# A helical minibinder against the flavoprotein WrbA

The target is WrbA, a bacterial flavoprotein.

Target sequence: MNARKRLLIVFHSQTGNTARLAEAVLRGAQRVEETDTELKRAFDTRSEDLLVSDGVLLGTPENFGYMSGALKDFFDRTYYACEGKLVGMPYAVFISAGNDGRGAVREIGRIANGYRWKSVAEALIVRNPIKDENLLAAEELGEAMAAGLAMGIF

Starting sequence of the 84-residue minibinder: SAEIQRQIRETIGRIRFYRALIAKNQTKLAAVTGLYEGAKAALGPDSPETKELFIRVRGTRATIKLLRFLLEDDQELLEELRRQ

The predicted pose of the binder on its target:
Amino acid sequence: MNARKRLLIVFHSQTGNTARLAEAVLRGAQRVEETDTELKRAFDTRSEDLLVSDGVLLGTPENFGYMSGALKDFFDRTYYACEGKLVGMPYAVFISAGNDGRGAVREIGRIANGYRWKSVAEALIVRNPIKDENLLAAEELGEAMAAGLAMGIF
Amino acid sequence: SAEIQRQIRETIGRIRFYRALIAKNQTKLAAVTGLYEGAKAALGPDSPETKELFIRVRGTRATIKLLRFLLEDDQELLEELRRQ
């Protein structure tokens, strides 16, 4: 019996848009029974949650070209406790944005490089308003991440 | 250096692994797409069986897309390592 892989979805949402994406990501990930997936708000997520995880998905609105303060707070609270312990952690990002969303992706990437995490999927950037095809893409991202963990490709 | 050569070997190993997994999943995609098309023709696009097979087609396609992302990333890394 192989040890089960754990996927953590960390998100923040102000207007509900990112929450809708996060719920779709969770739905997709949960189709992979071999992977245990947990959805948590950034304010409720601690370094212990990261330390037991095999992969992480990060969700945020883009606010003025940057991630939400709540996601930044999550990074600030977890960096030193996790320093050197999560090298190679596979991650991917999903963004709800009024504009292009690339600023949030870039700044998350800078922090993830500090953790020495590994980007394993193209960032999902959804321009508001969210459409059904965006929710399907979020489900696909979640499922692909969970499957990748289960197959051991990262 | 010995460290660069180690990284080259590991990167080549991952590239071969991703290629093998892509080929396996392309075979799976063809099979599940055939099942989906058959169910659609026999039961219609809105039957529960057809909808479930559509989800499996989408999931397999998404897995291939992720593997291609990883493959392309490691191909770029390999080229950079060889320039050192």
């Amino acid at each position: 019996m192989n040890a089960r892989k754990r996927l953590l979805i960390v998100f923040h949402s102000q207007t509900g848009n990112t929450a809708r994406l996060a719920e779709a990501v969770l739905r997709g990930a949960q189709r992979v029974e071999e992977t245990d997936t947990e959805l948590k708000r950034a304010f409720d997520t601690r370094s212990e949650d990261l330390l037991v995880s095999d992969g992480v998905l990060l969700g945020t609105p883009e606010n003025f070209g940057y991630m939400s303060g709540a996601l930044k707070d999550f990074f600030d609270r977890t960096y030193y406790a996790c320093e050197g312990k999560l090298v190679g952690m596979p991650y991917a990002v999903f963004i709800s944005a009024g504009n292009d969303g690339r600023g949030a992706v870039r700044e998350i990437g800078r922090i993830a490089n500090g953790y020495r995490w590994k980007s394993v999927a193209e960032a999902l950037i959804v321009r508001n308003p969210i459409k059904d095809e965006n929710l399907l893409a979020a489900e696909e991202l979640g499922e692909a991440m969970a499957a990748g963990l289960a197959m051991g490709i990262f | 250096s010995a460290e660069i050569q180690r990284q080259i070997r590991e990167t080549i190993g991952r590239i071969r692994f991703y290629r093998a997994l892509i080929a396996k999943n392309q075979t799976k995609l063809a099979a599940v797409t055939g099942l989906y098309e058959g169910a659609k023709a026999a039961l219609g696009p809105d039957s529960p069986e057809t909808k479930e097979l559509f989800i499996r087609v989408r999931g397999t396609r998404a897995t291939i897309k992720l593997l291609r992302f990883l493959l392309e990333d490691d191909q770029e890394l390999l080229e950079e390592l060889r320039r050192q």

The site on WrbA has a helical part, including R31 and the stretch from E133 to M151, and two loop segments, K118 to E122 and I153 to F154. The binder meets this surface mainly through its second helix. All structures and binding outcomes here are computed predictions, with no measurements behind them.

Each design makes one swap in the working design, the best one so far, and is compared with it.

## Contacts with the target loops

When introduced into the starting binder, F69A is predicted to impair binding severely. Binder F69, on the second helix, rests against target V120 and A121, whereas the alanine variant has no reliably modelled pose. A methyl group presumably covers too little of this nonpolar patch. F69 stays.

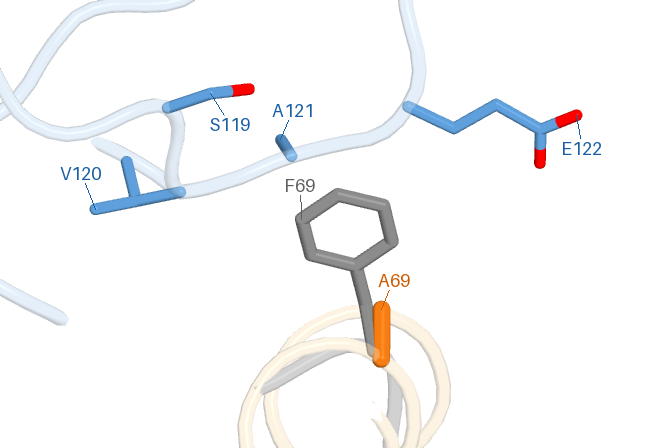
F69A laid onto the earlier pose near target S119 to E122, with the old side chain gray, the new one orange and target residues blue. In every panel, a dashed line is a polar contact in that particular model; only those that persist from model to model count as bonds in the text.

Calculations indicate that F17M favors complex formation. This position on the binder's first helix lies against target I153 both before and after the swap. Flexible methionine may fit there more easily than a rigid ring, but the contacts alone do not explain the gain. The F17M variant becomes the working design.

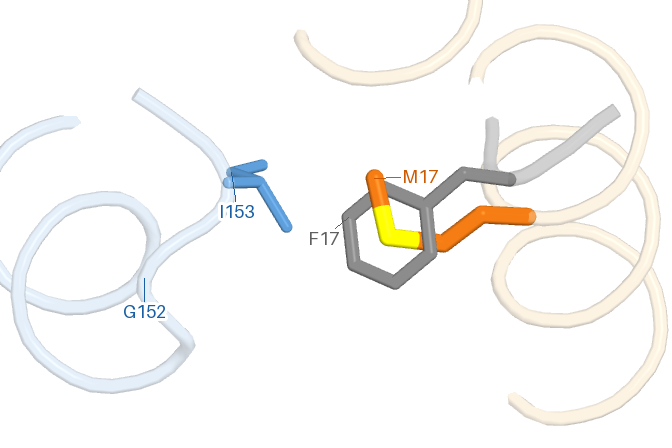
F17M beside target G152 and I153.

## The acidic stretch of the target helix

Versus the working design, the R58N variant is predicted to be much the weaker binder. Binder R58, on the second helix, forms salt bridges with target E133 and E140 and lies along L136 and E140. Asparagine is short and neutral, so it probably cannot reproduce these interactions, and the variant's placement is uncertain. R58 is retained.

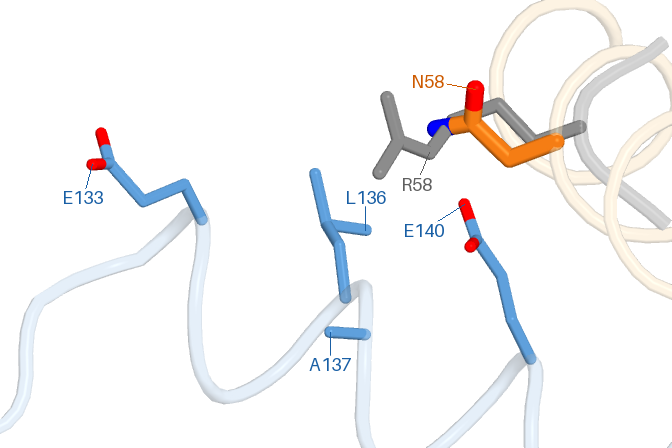
R58N with target E133, L136, A137 and E140.

For the binder carrying R58H, the modelled association is disfavored relative to the working design, though less sharply than with asparagine. Histidine keeps the contact with target L136 and hydrogen-bonds to E140. Both salt bridges disappear, however, and binder L70 loses its contact with target I153. The ring seems only a partial substitute for arginine, and the swap is dropped.

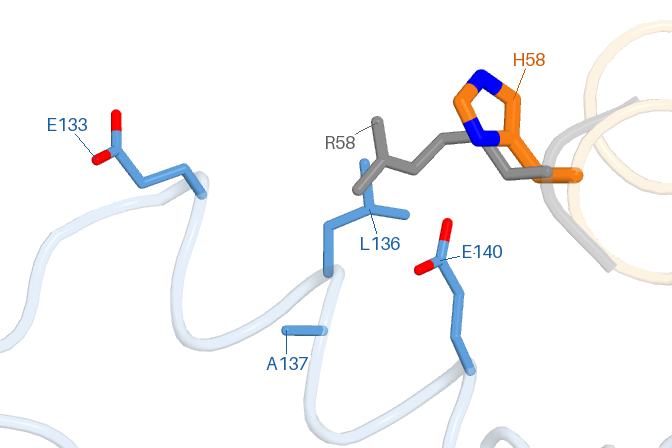
R58H with target E133, L136, A137 and E140.

## In and around the loop segments

The L66M swap is roughly neutral with respect to predicted affinity. Binder L66, on the second helix, sits against target A144 and F154. Methionine keeps both partners and also reaches target M145. Either nonpolar side chain appears to suit this space, and an added contact need not bring an advantage. The working design keeps leucine.

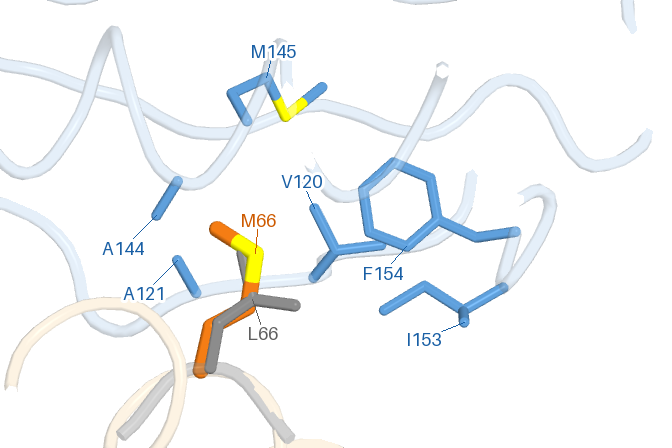
L66M among target residues including A144, M145 and F154.

The F69M variant is expected to bind far less strongly than the working design. In that design, the ring of binder F69 spans target V120, A121 and E122, while methionine gives no dependable pose. Since methionine is also sizable and nonpolar, the result suggests that shape matters here as well as hydrophobicity. The swap is set aside.

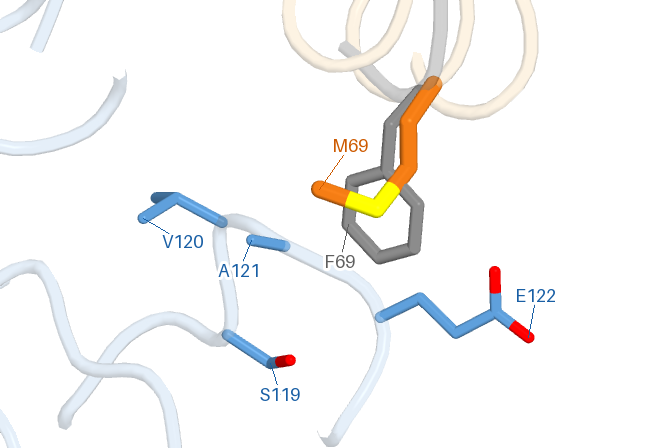
F69M laid onto the earlier pose beside target S119 to E122.

Introducing K65T greatly impairs predicted binding. Binder K65, on the second helix, only grazes target E122, and the threonine variant cannot be placed with confidence. So light a contact does not explain the size of the loss. Lysine may offer a useful positive charge near the glutamate, and β-branched threonine is also less suited to a helix. K65 stays.

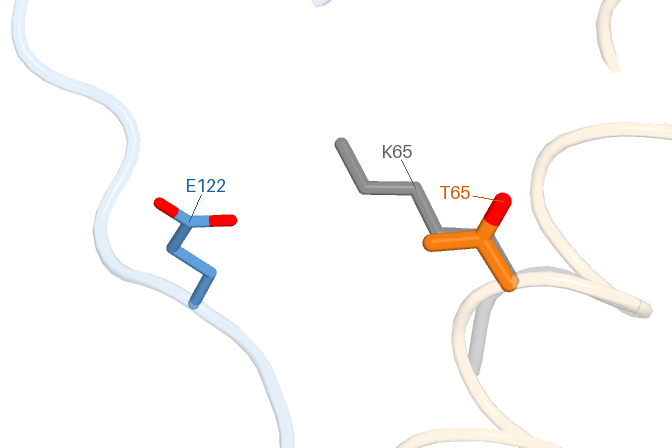
K65T next to target E122.

Calculations indicate that K65Y strongly disfavors complex formation. The light contact with target E122 again gives way to an unresolved binding pose. Tyrosine and threonine differ greatly in size and shape, but both remove the positive charge, which makes electrostatics the simplest common explanation. Lysine is kept.

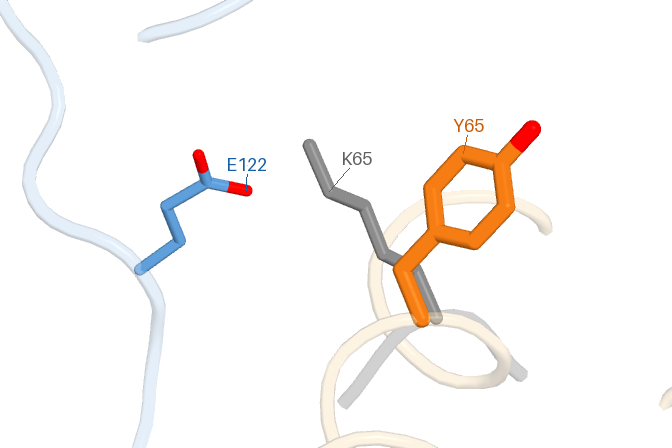
K65Y next to target E122.

Compared with the working design, the L21D variant is expected to be a far weaker binder. Binder L21, on the first helix, just brushes target I153, and no trustworthy complex emerges with aspartate. That marginal contact explains little. A charge in nonpolar surroundings may be costly, either at the interface or within the binder's own fold. L21 remains.

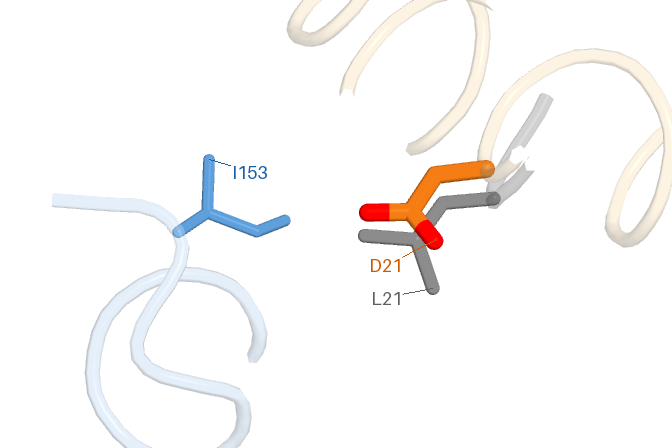
L21D near target I153.

With F69E, the computed association is heavily disfavored relative to the working design. The binder gives up the ring that covers target V120 to E122, and its position becomes uncertain. Glutamate would bring a negative charge to two nonpolar residues and another glutamate, so both desolvation and repulsion may contribute. The swap is not kept.

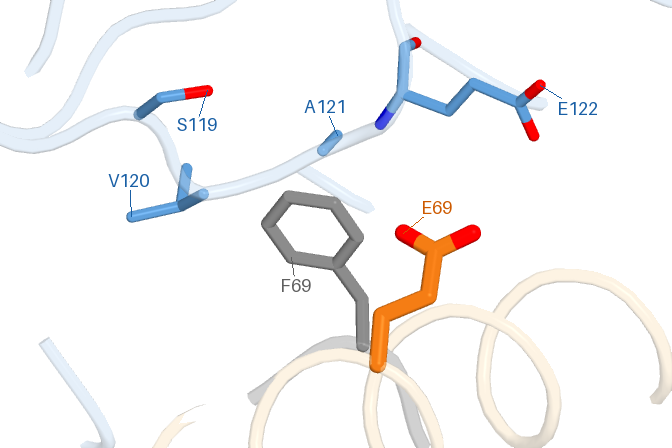
F69E laid onto the earlier pose beside target S119 to E122.

The D73W swap sharply reduces predicted affinity. Binder D73, on the second helix, forms a salt bridge with target K118, whereas tryptophan finds no lasting partner on the target. The likely cost is the loss of a charge pair with no packing in return, despite the much larger side chain. D73 is retained.

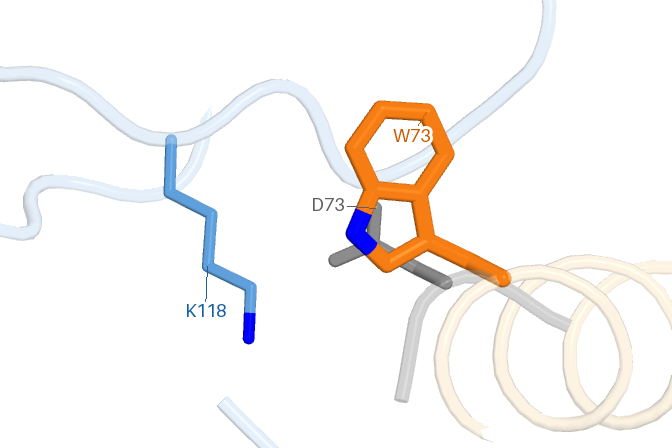
D73W beside target K118.

## The glutamates and the V120 patch

The R58K variant is predicted to bind much less strongly than the working design. Arginine bridges target E133 and E140 and leans on L136, but lysine yields no settled pose, so positive charge alone appears insufficient. Arginine's flat guanidinium group can both pack and donate several hydrogen bonds. Histidine's ring may mimic this better than lysine or the smaller asparagine does. R58 stays.

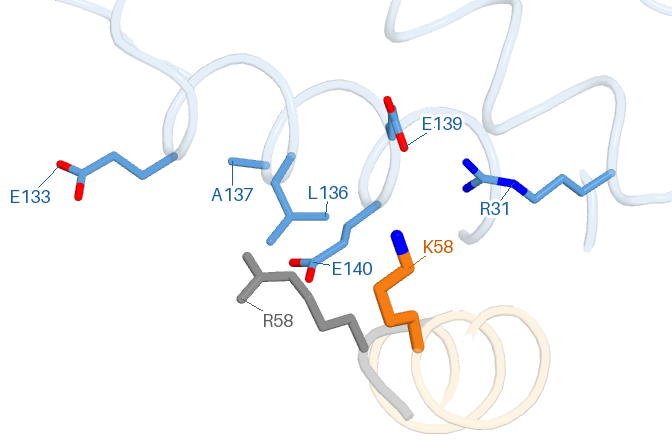
R58K among target residues including R31, E133, L136 and E140.

When placed in the binder, F69K severely impairs modelled binding. Lysine still lies against target V120 and A121, and it hydrogen-bonds to the backbone of S119. However, the contact with target E122 is lost, as is the salt bridge from binder D73 to target K118. One hydrogen bond apparently cannot repay the loss of the ring and a charge pair. F69 is kept.

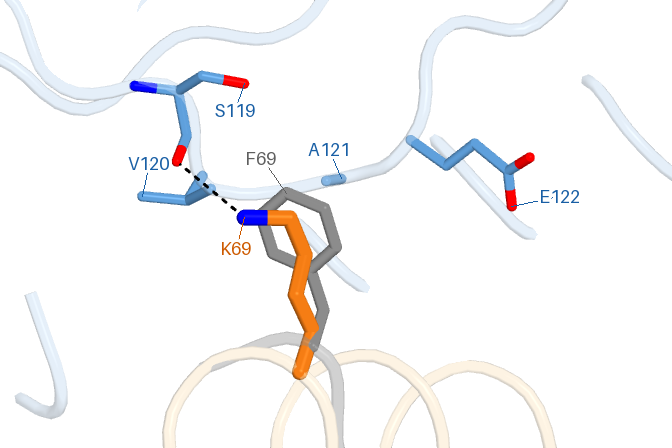
F69K with target S119, V120, A121 and E122.

## The surface around target A144 and the adjoining loop

Calculations indicate that A62G favors complex formation. Binder A62, on the second helix, presses against target E140, while glycine only skims E140 and A144. Elsewhere, binder F54 gains a contact with target L136. Glycine usually destabilizes a helix, but removing the methyl group here may let the two proteins settle together more favorably. A62G joins F17M in the working design.

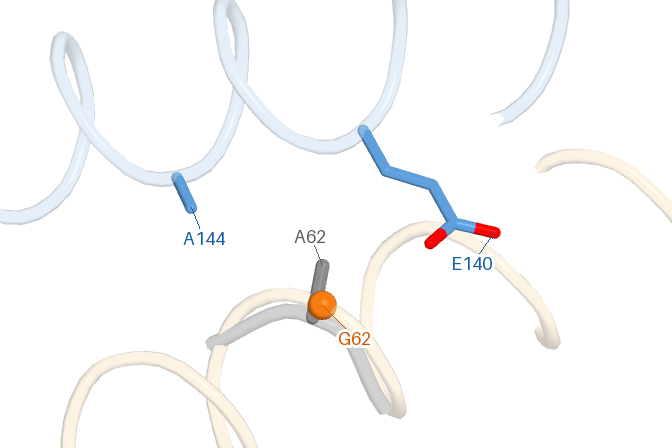
A62G opposite target E140 and A144.

Versus this working design, the T63M variant is predicted to be the stronger binder. Binder T63, on the second helix, scarcely reaches target A144 and M151, whereas methionine nestles against A144 and A147. Small alanines leave room on a helix surface, which a longer nonpolar side chain plausibly fills. Although binder L70 loses its contact with target I153, T63M is carried forward.

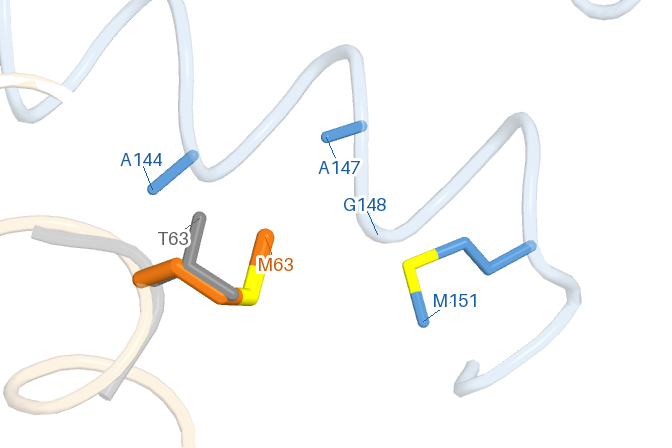
T63M with target A144, A147, G148 and M151.

For the binder carrying F69L, predicted association is strongly disfavored relative to the working design. Phenylalanine covers target V120, A121 and E122, and leucine leaves the complex without a convincing pose. Like methionine, leucine preserves nonpolar character but lacks a broad, flat face, which this loop seems to need. The swap is dropped.

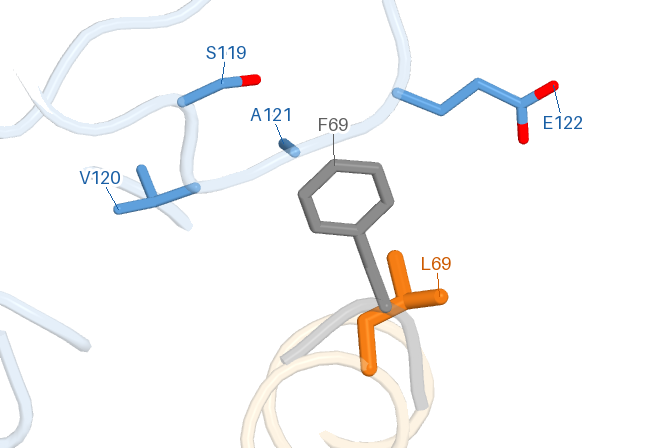
F69L laid onto the earlier pose beside target S119 to E122.

The G62N swap greatly reduces computed affinity. Asparagine presses on target E140, which glycine only skims, and the surrounding contacts shift. Binder F54 leaves target L136, binder M63 leaves target A144, and binder R58 comes close to the like charge of target R31. New contacts from binder M63 and L67, to target M151 and I153 respectively, do not compensate. Added bulk probably displaces the helix, consistent with glycine outranking alanine. G62 stays.

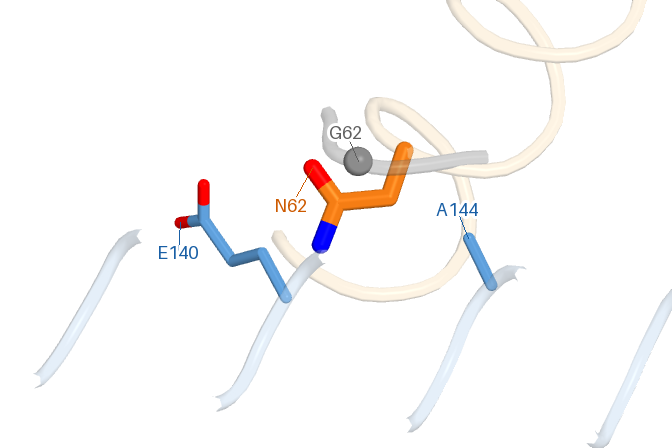
G62N opposite target E140 and A144.

## The whole interface

The best design combines F17M, A62G and T63M, and it is predicted to bind far better than the starting binder.

Final sequence: SAEIQRQIRETIGRIRMYRALIAKNQTKLAAVTGLYEGAKAALGPDSPETKELFIRVRGTRGMIKLLRFLLEDDQELLEELRRQ

Its interface is modelled with confidence. Two binder residues with only light contacts earlier now have clear partners: L21 rests against target M151, and K65 forms a salt bridge with target E122. Binder R58 pairs with target E140, though no longer with E133.

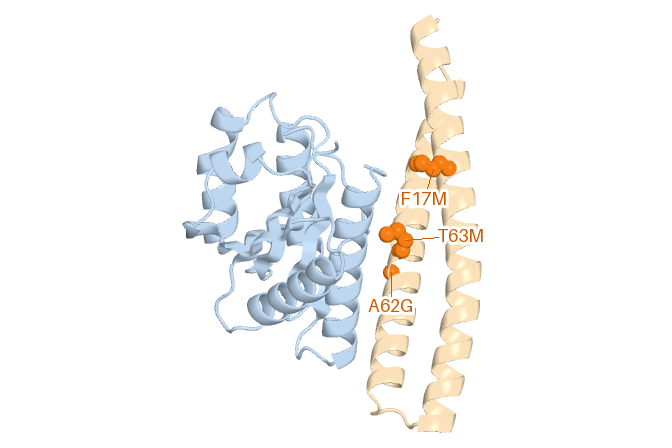
The final complex, with the target pale blue, the binder pale orange and the changes F17M, A62G and T63M marked as orange spheres.

The predictions favor a binder helix that combines nonpolar packing with specific charge pairs. Binder F69 covers target V120 to E122, and alanine, methionine, leucine, glutamate and lysine are all poor replacements. Binder position 66 accepts leucine or methionine against target A144 and F154. Binder F54, I55 and L70 add further packing, although no swap tests them.

Facing the target helix, the predictions favor glycine at binder position 62 and the longer, nonpolar methionine at 63. On the binder's first helix, they prefer methionine to phenylalanine at 17, for unclear reasons, and leucine to aspartate at 21.

The favored charge pairs join binder R58, K65 and D73 to target E140, E122 and K118, with arginine preferred even over lysine at 58. For predicted affinity, the changes to avoid are breaking these pairs, removing the ring at 69, placing an acid at 21 and adding bulk at 62.